# Editing a minibinder against a CheX-like protein

The target is a chemotaxis phosphatase CheX-like domain-containing protein from unclassified Desulfobacteraceae.

Target sequence: MNDQVKKILSDVAVKTLEDLAFIFSFPEEEGDDIPVDSSVAVSVSFSGPFSGTLVIRISNQVLPELTANMLGVEEEETTIDQKNDALKETINVICGNLLPAIAGKEALFNINTPCIISDGESEIEEDGAKTDYVARLSIDDDQCDLFLFIDGKIPSSITQEVREND

Starting binder sequence: MRLFRLDPDSPLERELFPEAYELFKEEFAKLFGGFGEEAIDRALSYMLREQEFESVEEFLEPVRRILEAARKAIEKKEAYERRRRR

The two are predicted to dock like this:
Amino acid sequence: MNDQVKKILSDVAVKTLEDLAFIFSFPEEEGDDIPVDSSVAVSVSFSGPFSGTLVIRISNQVLPELTANMLGVEEEETTIDQKNDALKETINVICGNLLPAIAGKEALFNINTPCIISDGESEIEEDGAKTDYVARLSIDDDQCDLFLFIDGKIPSSITQEVREND
Amino acid sequence: MRLFRLDPDSPLERELFPEAYELFKEEFAKLFGGFGEEAIDRALSYMLREQEFESVEEFLEPVRRILEAARKAIEKKEAYERRRRR
């Protein structure tokens, strides 16, 4: 069951990066964490049939391309605010697709406003030891990681329905 | 249609925003067969709602960049798939 949620997380993230920013990525089974000082992270929390937090951390080498492709501007012209907004939009779309894929299209979730994770604050360092699900995506020579934290656990009736509907 | 025939330096009137949106969406679908269509649809809606353009060229410049990014991504994906089949 944990493997199915991890697969859903990876598949949704790969598709979202392609759909939003035309970024072609590959899931990796293993990988090192992206250094905090060379990446940007955003978190979004949600509540409903189950609750939790989704975090995305993306390399500073990829974020300008993501932003430029979403806005139709040059990478060199992207500002910090534009990059932060693009990543917030990206995680928002991932979260909005992820939760129905896990819980079914009829499940109702409240998804809160995404927040930038400040430098010096790294839930990612603790996430490696306490994260429920991790998707690591290779993008050429760079990386984008997704971390999903569940408060408690996902109800067994939901996870069985997801498997049958897939 | 009307937007497509305008002088690139002409002002882009607000009354043309819905037509510009539909024209680009239609042209994108013809070129890419639905690849990234929802994301492009969202990006275009955001650009047309949140930005003002002083000319048709100012609107078309980011559109061309988005189309080029999509084309490059499709080529990269197709190249990857050919290597896997061999």
């Amino acid at each position: 069951m944990n493997d199915q949620v991890k697969k859903i997380l990876s598949d949704v993230a790969v598709k979202t990066l392609e759909d939003l920013a035309f970024i072609f990525s590959f899931p990796e089974e293993e990988g090192d964490d992206i250094p905090v000082d060379s990446s940007v992270a955003v978190s979004v929390s949600f509540s409903g049939p189950f609750s939790g937090t989704l975090v995305i951390r993306i390399s500073n080498q990829v974020l300008p391309e993501l932003t430029a492709n979403m806005l139709g501007v040059e990478e060199e012209e992207t500002t910090i605010d534009q990059k932060n907004d693009a990543l917030k939009e990206t995680i928002n779309v991932i979260c909005g697709n992820l939760l129905p894929a896990i819980a079914g299209k009829e499940a109702l979730f409240n998804i809160n406003t995404p927040c930038i994770i400040s430098d010096g604050e790294s839930e990612i360092e603790e996430d490696g030891a306490k994260t429920d699900y991790v998707a690591r995506l290779s993008i050429d020579d760079d990386q984008c990681d997704l971390f999903l934290f569940i408060d408690g656990k996902i109800p067994s009736s939901i996870t069985q329905e997801v498997r049958e509907n897939d | 249609m009307r937007l497509f025939r305008l002088d690139p330096d002409s002002p882009l009137e607000r009354e043309l925003f819905p037509e510009a949106y539909e024209l680009f969406k239609e042209e994108f679908a013809k070129l890419f067969g639905g690849f990234g269509e929802e994301a492009i649809d969202r990006a275009l809606s955001y650009m047309l709602r949140e930005q003002e353009f002083e000319s048709v060229e100012e609107f078309l410049e980011p559109v061309r960049r988005i189309l080029e990014a999509a084309r490059k991504a499709i080529e990269k994906k197709e190249a990857y798939e050919r290597r896997r089949r061999r």

Every structure and binding outcome here is a computational prediction, and none comes from an experiment.

Design 1. A70R/K76R edits the binder's third helix, where Ala70 rests on target Phe22 and Lys76 pairs with target Asp140. Predicted binding is essentially unchanged, and the starting binder remains the parent sequence. The variant cannot be placed reliably, so its contacts offer no explanation.

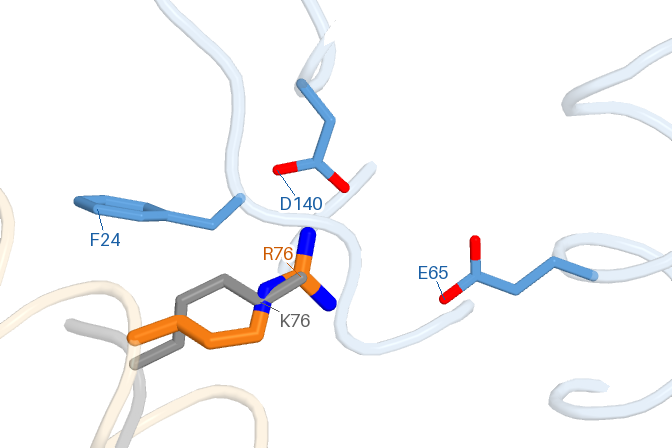
K76R overlaid on the earlier pose, with the old side chain gray, the new one orange, and target Phe24, Glu65 and Asp140 blue. Throughout, dashed lines are the polar contacts of just the one model drawn; a bond that most other predictions lack is treated as absent in the text.

Design 2. R42I/P62N changes Arg42 in helix 2, which grazes target Val93, and Pro62 in helix 3, which lies against target Gly72. Expected binding stays about level, and neither edit is kept. Ile42 brushes target Leu20, while Asn62 holds the Gly72 contact and hydrogen-bonds to the target's Leu71 backbone, without evident benefit.

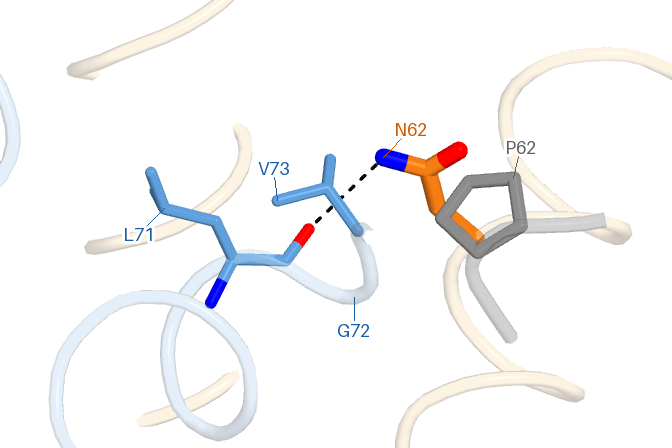
P62N beside target Leu71, Gly72 and Val73.

Design 3. A43W/A70V enlarges Ala43 in helix 2, just within reach of target Met70, and Ala70, on target Phe22. Little change in binding is predicted, so the parent sequence stands. Trp43 lies against Met70 and hydrogen-bonds to the target backbone at Asn69 and Met70, while Val70 stays on Phe22. The added bulk seems merely tolerated.

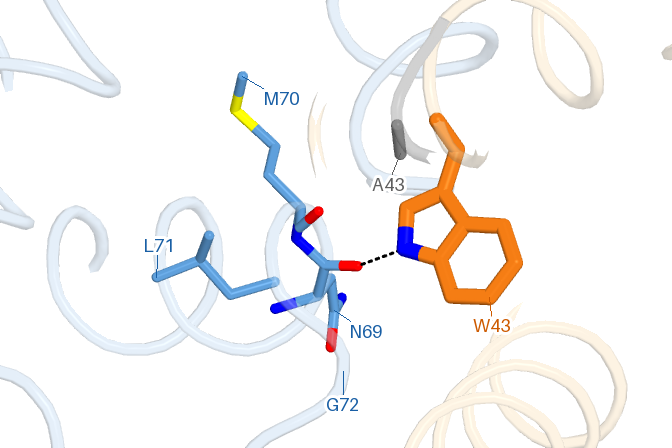
A43W with target Asn69, Met70 and Leu71.

Design 4. F28H/I66V alters Phe28 in helix 1, which has no consistent target contact, and Ile66 in helix 3, which touches target Phe22 and Gly72. The pair is predicted to improve binding and enters the parent sequence. His28 and Val66 both meet Phe22, and binder Phe32, Phe35 and Glu50 pick up target Glu18, Asp19 and Leu71, respectively. The binder may be settling more closely, though neither edit can be credited separately.

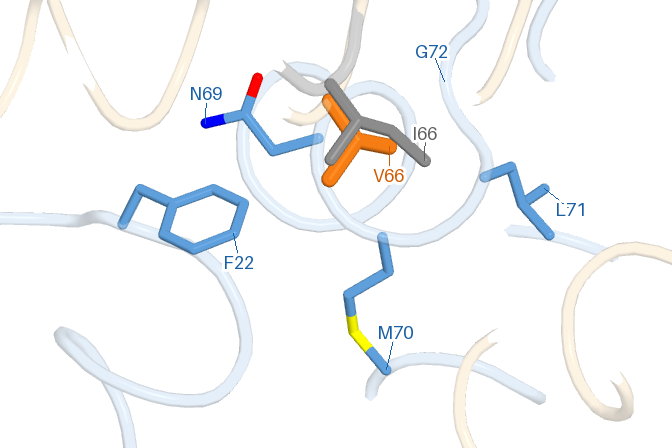
I66V with target Phe22, Leu71 and Gly72.

Design 5. Y80F removes the hydroxyl from Tyr80, which sits against target Phe26 late in helix 3. This design is expected to be a stronger binder and becomes the parent sequence. Phe80 keeps the contact, while binder His28 and Tyr46 gain hydrogen bonds to the target backbone at Asp19 and Gln82, respectively. A less polar ring may suit Phe26, although that does not readily explain the distant bonds.

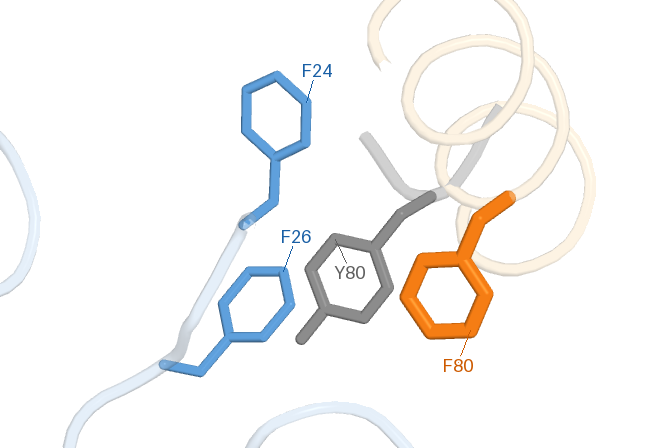
Y80F beside target Phe24 and Phe26.

Design 6. Y46T shortens Tyr46 in helix 2, which contacts target Met70, Leu71, Asp85, Ala86 and Glu89 and bonds to the Gln82 backbone. The edit is predicted to impair binding severely and is dropped. No reliable pose emerges. Threonine also has a hydroxyl, but probably lacks the reach and ring surface to span these target helices.

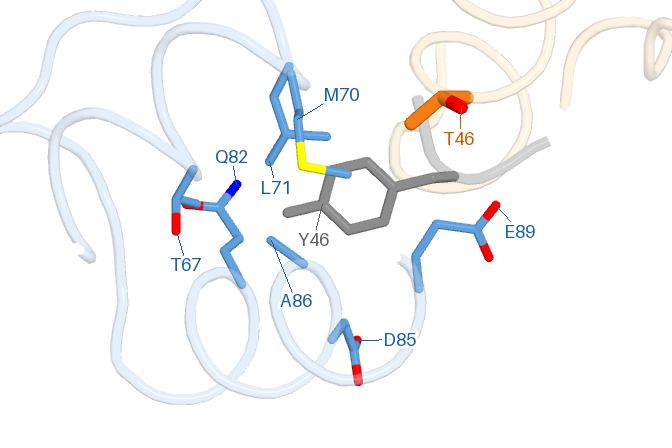
Y46T among target Met70, Leu71, Gln82, Asp85 and Glu89.

Design 7. M47D/A73D replaces Met47 in helix 2, lightly touching target Met70 and Leu71, and Ala73 in helix 3, against target Phe22 and Phe24. A much weaker binder is expected, and the parent sequence stays. The pose is uncertain, but both edits would put carboxylates beside nonpolar side chains, where shedding water is costly. Either could be responsible.

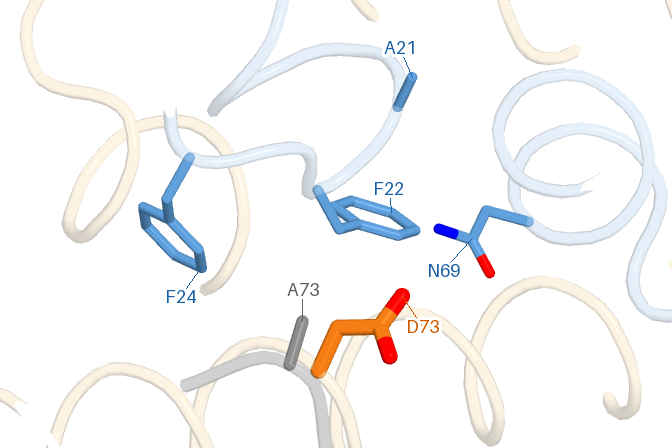
A73D overlaid on the earlier pose, near target Phe22, Phe24 and Asn69.

Design 8. Y46R/A73R swaps Tyr46, which spans target Leu71 and Ala86, and Ala73, beside target Phe22 and Phe24. Together they are predicted to impair binding greatly, and both are discarded. Again there is no dependable pose. Despite nearby target acids, arginine may substitute poorly for the tyrosine ring, or it may crowd position 73.

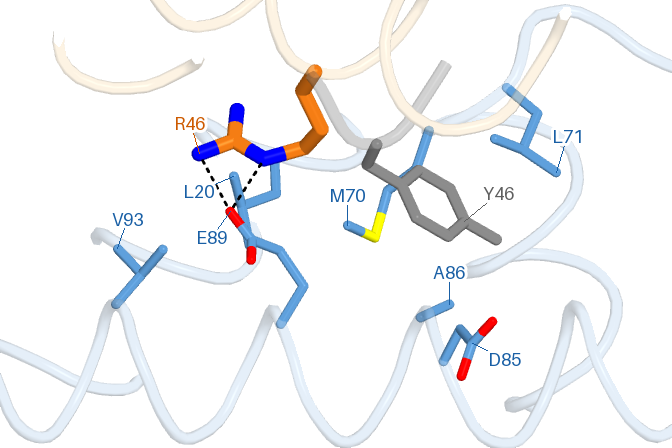
Y46R with target Met70, Leu71, Asp85 and Glu89.

Design 9. R65K/A70L changes helix 3 at Arg65, which touches target Gly72 and bonds to its backbone, and Ala70, on target Phe22. The result is expected to be a weaker binder and is set aside. Lys65 trades the hydrogen bond for a salt bridge with target Glu74, and Leu70 still meets Phe22. However, binder Phe32 loses Phe22 and binder His28 loses target Asp19, losses that may outweigh the new charge pair.

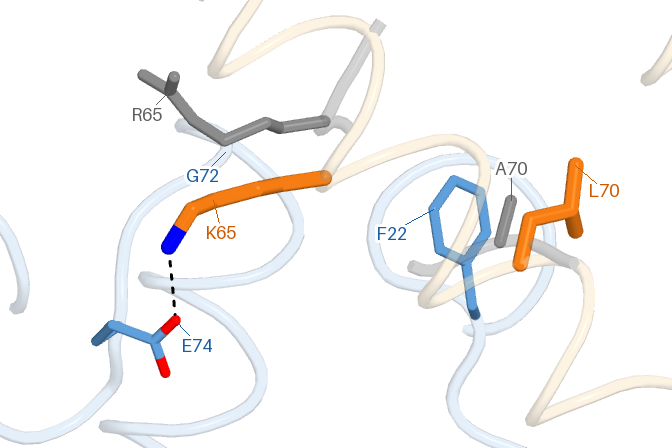
R65K/A70L with target Phe22, Gly72 and Glu74.

Design 10. R42M/Y46D edits Arg42, now paired with target Glu89 and touching Asn92, and Tyr46, lying across the target's Met70 and Ala86 helices. These edits are predicted to impair binding sharply and are not kept. The pose is unresolved. Asp46 would remove the ring and bring negative charge toward target Asp85 and Glu89, while Met42 cannot form a salt bridge, so both may contribute.

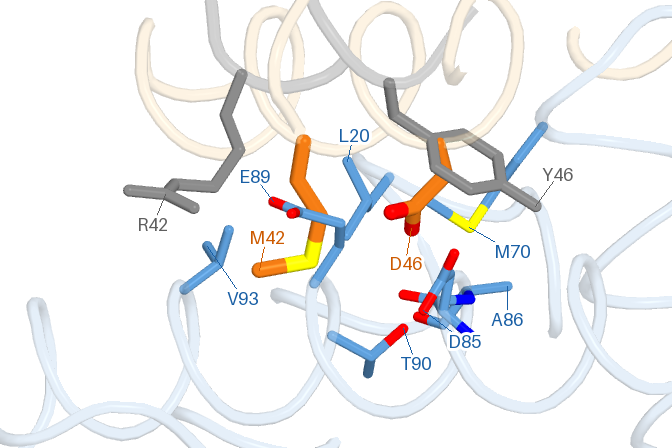
R42M/Y46D overlaid on the earlier pose, near target Asp85, Glu89 and Val93.

Design 11. F32H replaces the helix 1 ring that lies against target Glu18, Phe22 and Phe24. A weaker binder is expected, so Phe32 stays. His32 makes no lasting contact, and the binder shifts. Its Tyr46 now bonds to target Asp85 instead of Gln82, and its His28 leaves target Asp19. The smaller, more polar ring probably suits the target's phenylalanines less well.

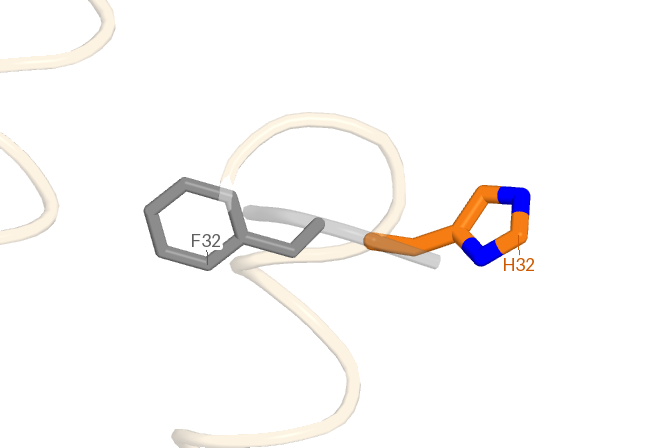
F32H with the earlier binder overlaid on the new pose and no target residue near enough to draw.

Design 12. F32Q/R42L changes Phe32 on that same aromatic patch, along with Arg42, the partner of target Glu89. The combination is predicted to impair binding, leaving the parent sequence as it is. In a shifted pose, Gln32 finds no steady partner, Leu42 moves to target Leu20, and the bonds to the target's Asp19 and Gln82 backbones disappear. Losing either the ring or the salt bridge could account for this.

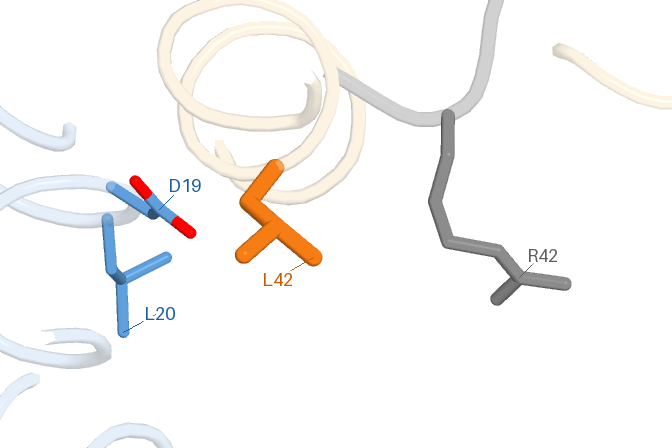
R42L near target Asp19 and Leu20, with the earlier binder overlaid on the new pose.

Design 13. E50Q/P62A alters Glu50 in helix 2, which touches target Leu71, Gln82 and Asp85, and Pro62, now only skimming target Leu71 and Gly72. This design is expected to be a much stronger binder and becomes the parent sequence. Gln50 hydrogen-bonds to Asp85 and, through its backbone, to Gln82. Binder Arg49 gains a salt bridge with Asp85, while Ala62 has no steady contact. Replacing repulsion between Glu50 and Asp85 with a hydrogen bond is the likely benefit, though the edits are not tested apart.

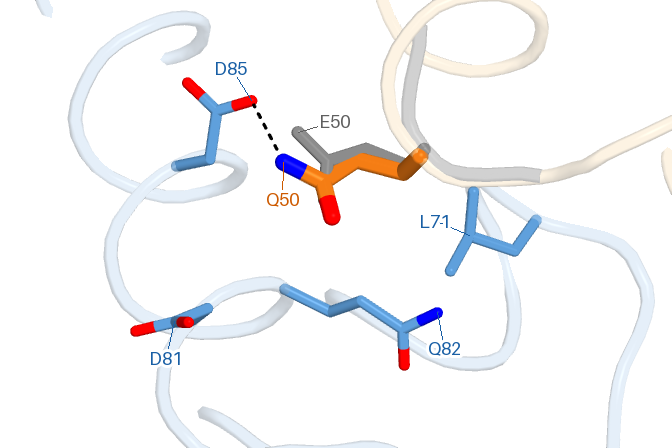
E50Q with target Leu71, Gln82 and Asp85.

Design 14. A43N/A70G replaces Ala43, which now grazes target Leu20, and Ala70, on target Phe22. The edits are predicted to impair binding substantially and are dropped. Asn43 bonds to the target's Asp19 backbone, Gly70 scarcely reaches Phe22, and the binder shifts, pulling its His28 off Asp19. Asparagine may compete with His28, while glycine may cost both packing and helix stability.

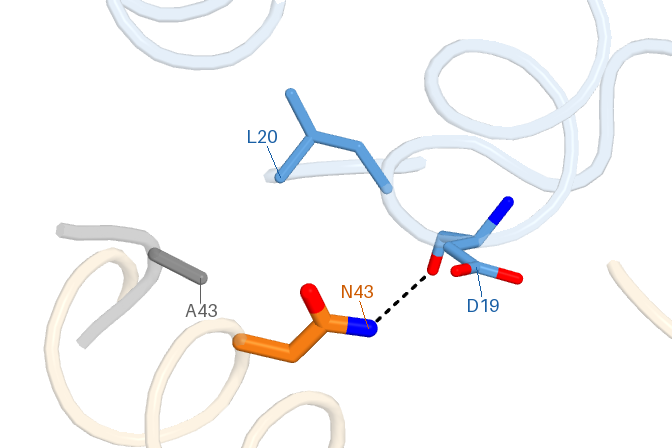
A43N beside target Asp19 and Leu20.

Design 15. A73F puts a ring on Ala73, which contacts target Phe22. The expected result is a far weaker binder, and alanine is retained. Phe73 reaches target Glu18, Phe22, Ile23 and Phe24, but the pose moves, separating binder His28 from target Asp19 and binder Phe32 from Glu18. The larger side chain seems to gain its contacts at the expense of helix 1.

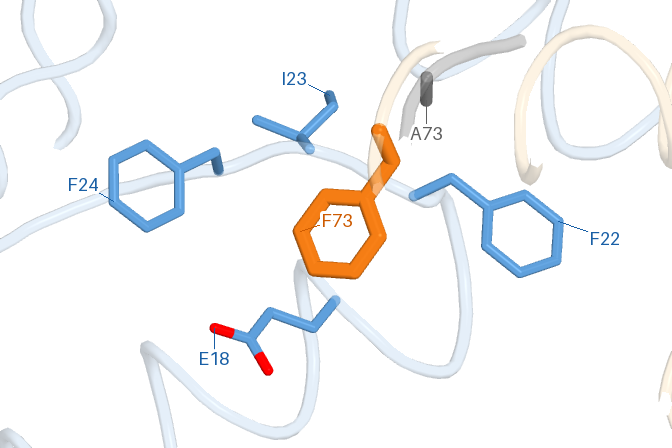
A73F among target Glu18, Phe22, Ile23 and Phe24.

Design 16. F32T puts a small, branched residue where Phe32 meets target Glu18, Phe22 and Phe24. It is predicted to impair binding markedly, and the parent sequence is unchanged. Thr32 holds no steady contact, although binder His28 picks up Phe22. As with histidine and glutamine, the likely problem is the loss of a broad nonpolar face.

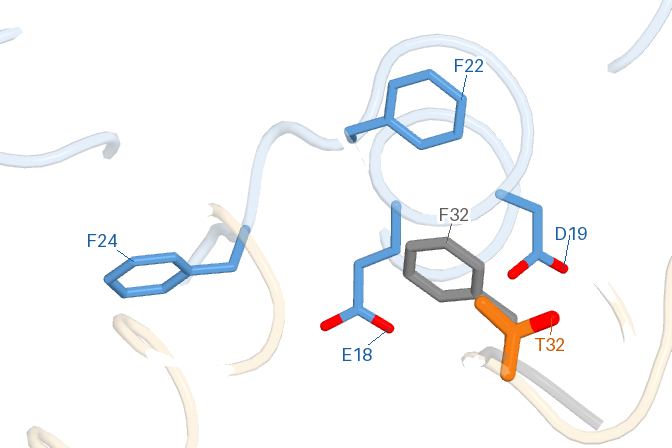
F32T with target Glu18, Asp19, Phe22 and Phe24.

The best overall is design 13, which carries F28H/E50Q/P62A/I66V/Y80F. It has a confidently modelled interface and is expected to be a much stronger binder than the starting sequence.

Final binder sequence: MRLFRLDPDSPLERELFPEAYELFKEEHAKLFGGFGEEAIDRALSYMLRQQEFESVEEFLEAVRRVLEAARKAIEKKEAFERRRRR

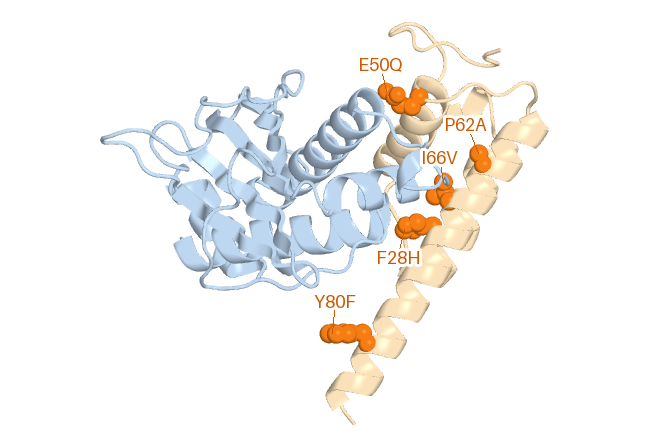
The final complex, with the target pale blue, the binder pale orange and side chains that differ from the start as orange spheres.

The predictions favor nonpolar cover for target Phe22 and Phe24. On the binder, that means a phenylalanine at 32 and compact side chains at 66, 70 and 73, with alanine preferred at 73. Nearby, binder His28 bonds to the target's Asp19 backbone, and phenylalanine is favored over tyrosine at binder position 80.

Across the target's Met70 and Asp85 helices, the predictions favor binder Tyr46, with its ring packed and a hydrogen bond to the target's Gln82 backbone. Binder Arg42, Arg49 and a neutral Gln50 complement the acidic target residues Asp85 and Glu89.

The predictions argue against removing the rings at binder positions 32 and 46, keeping an acid at 50, or adding bulk, and probably charge, at 73. Extra local contacts tend not to pay when they pull helix 1 off the target.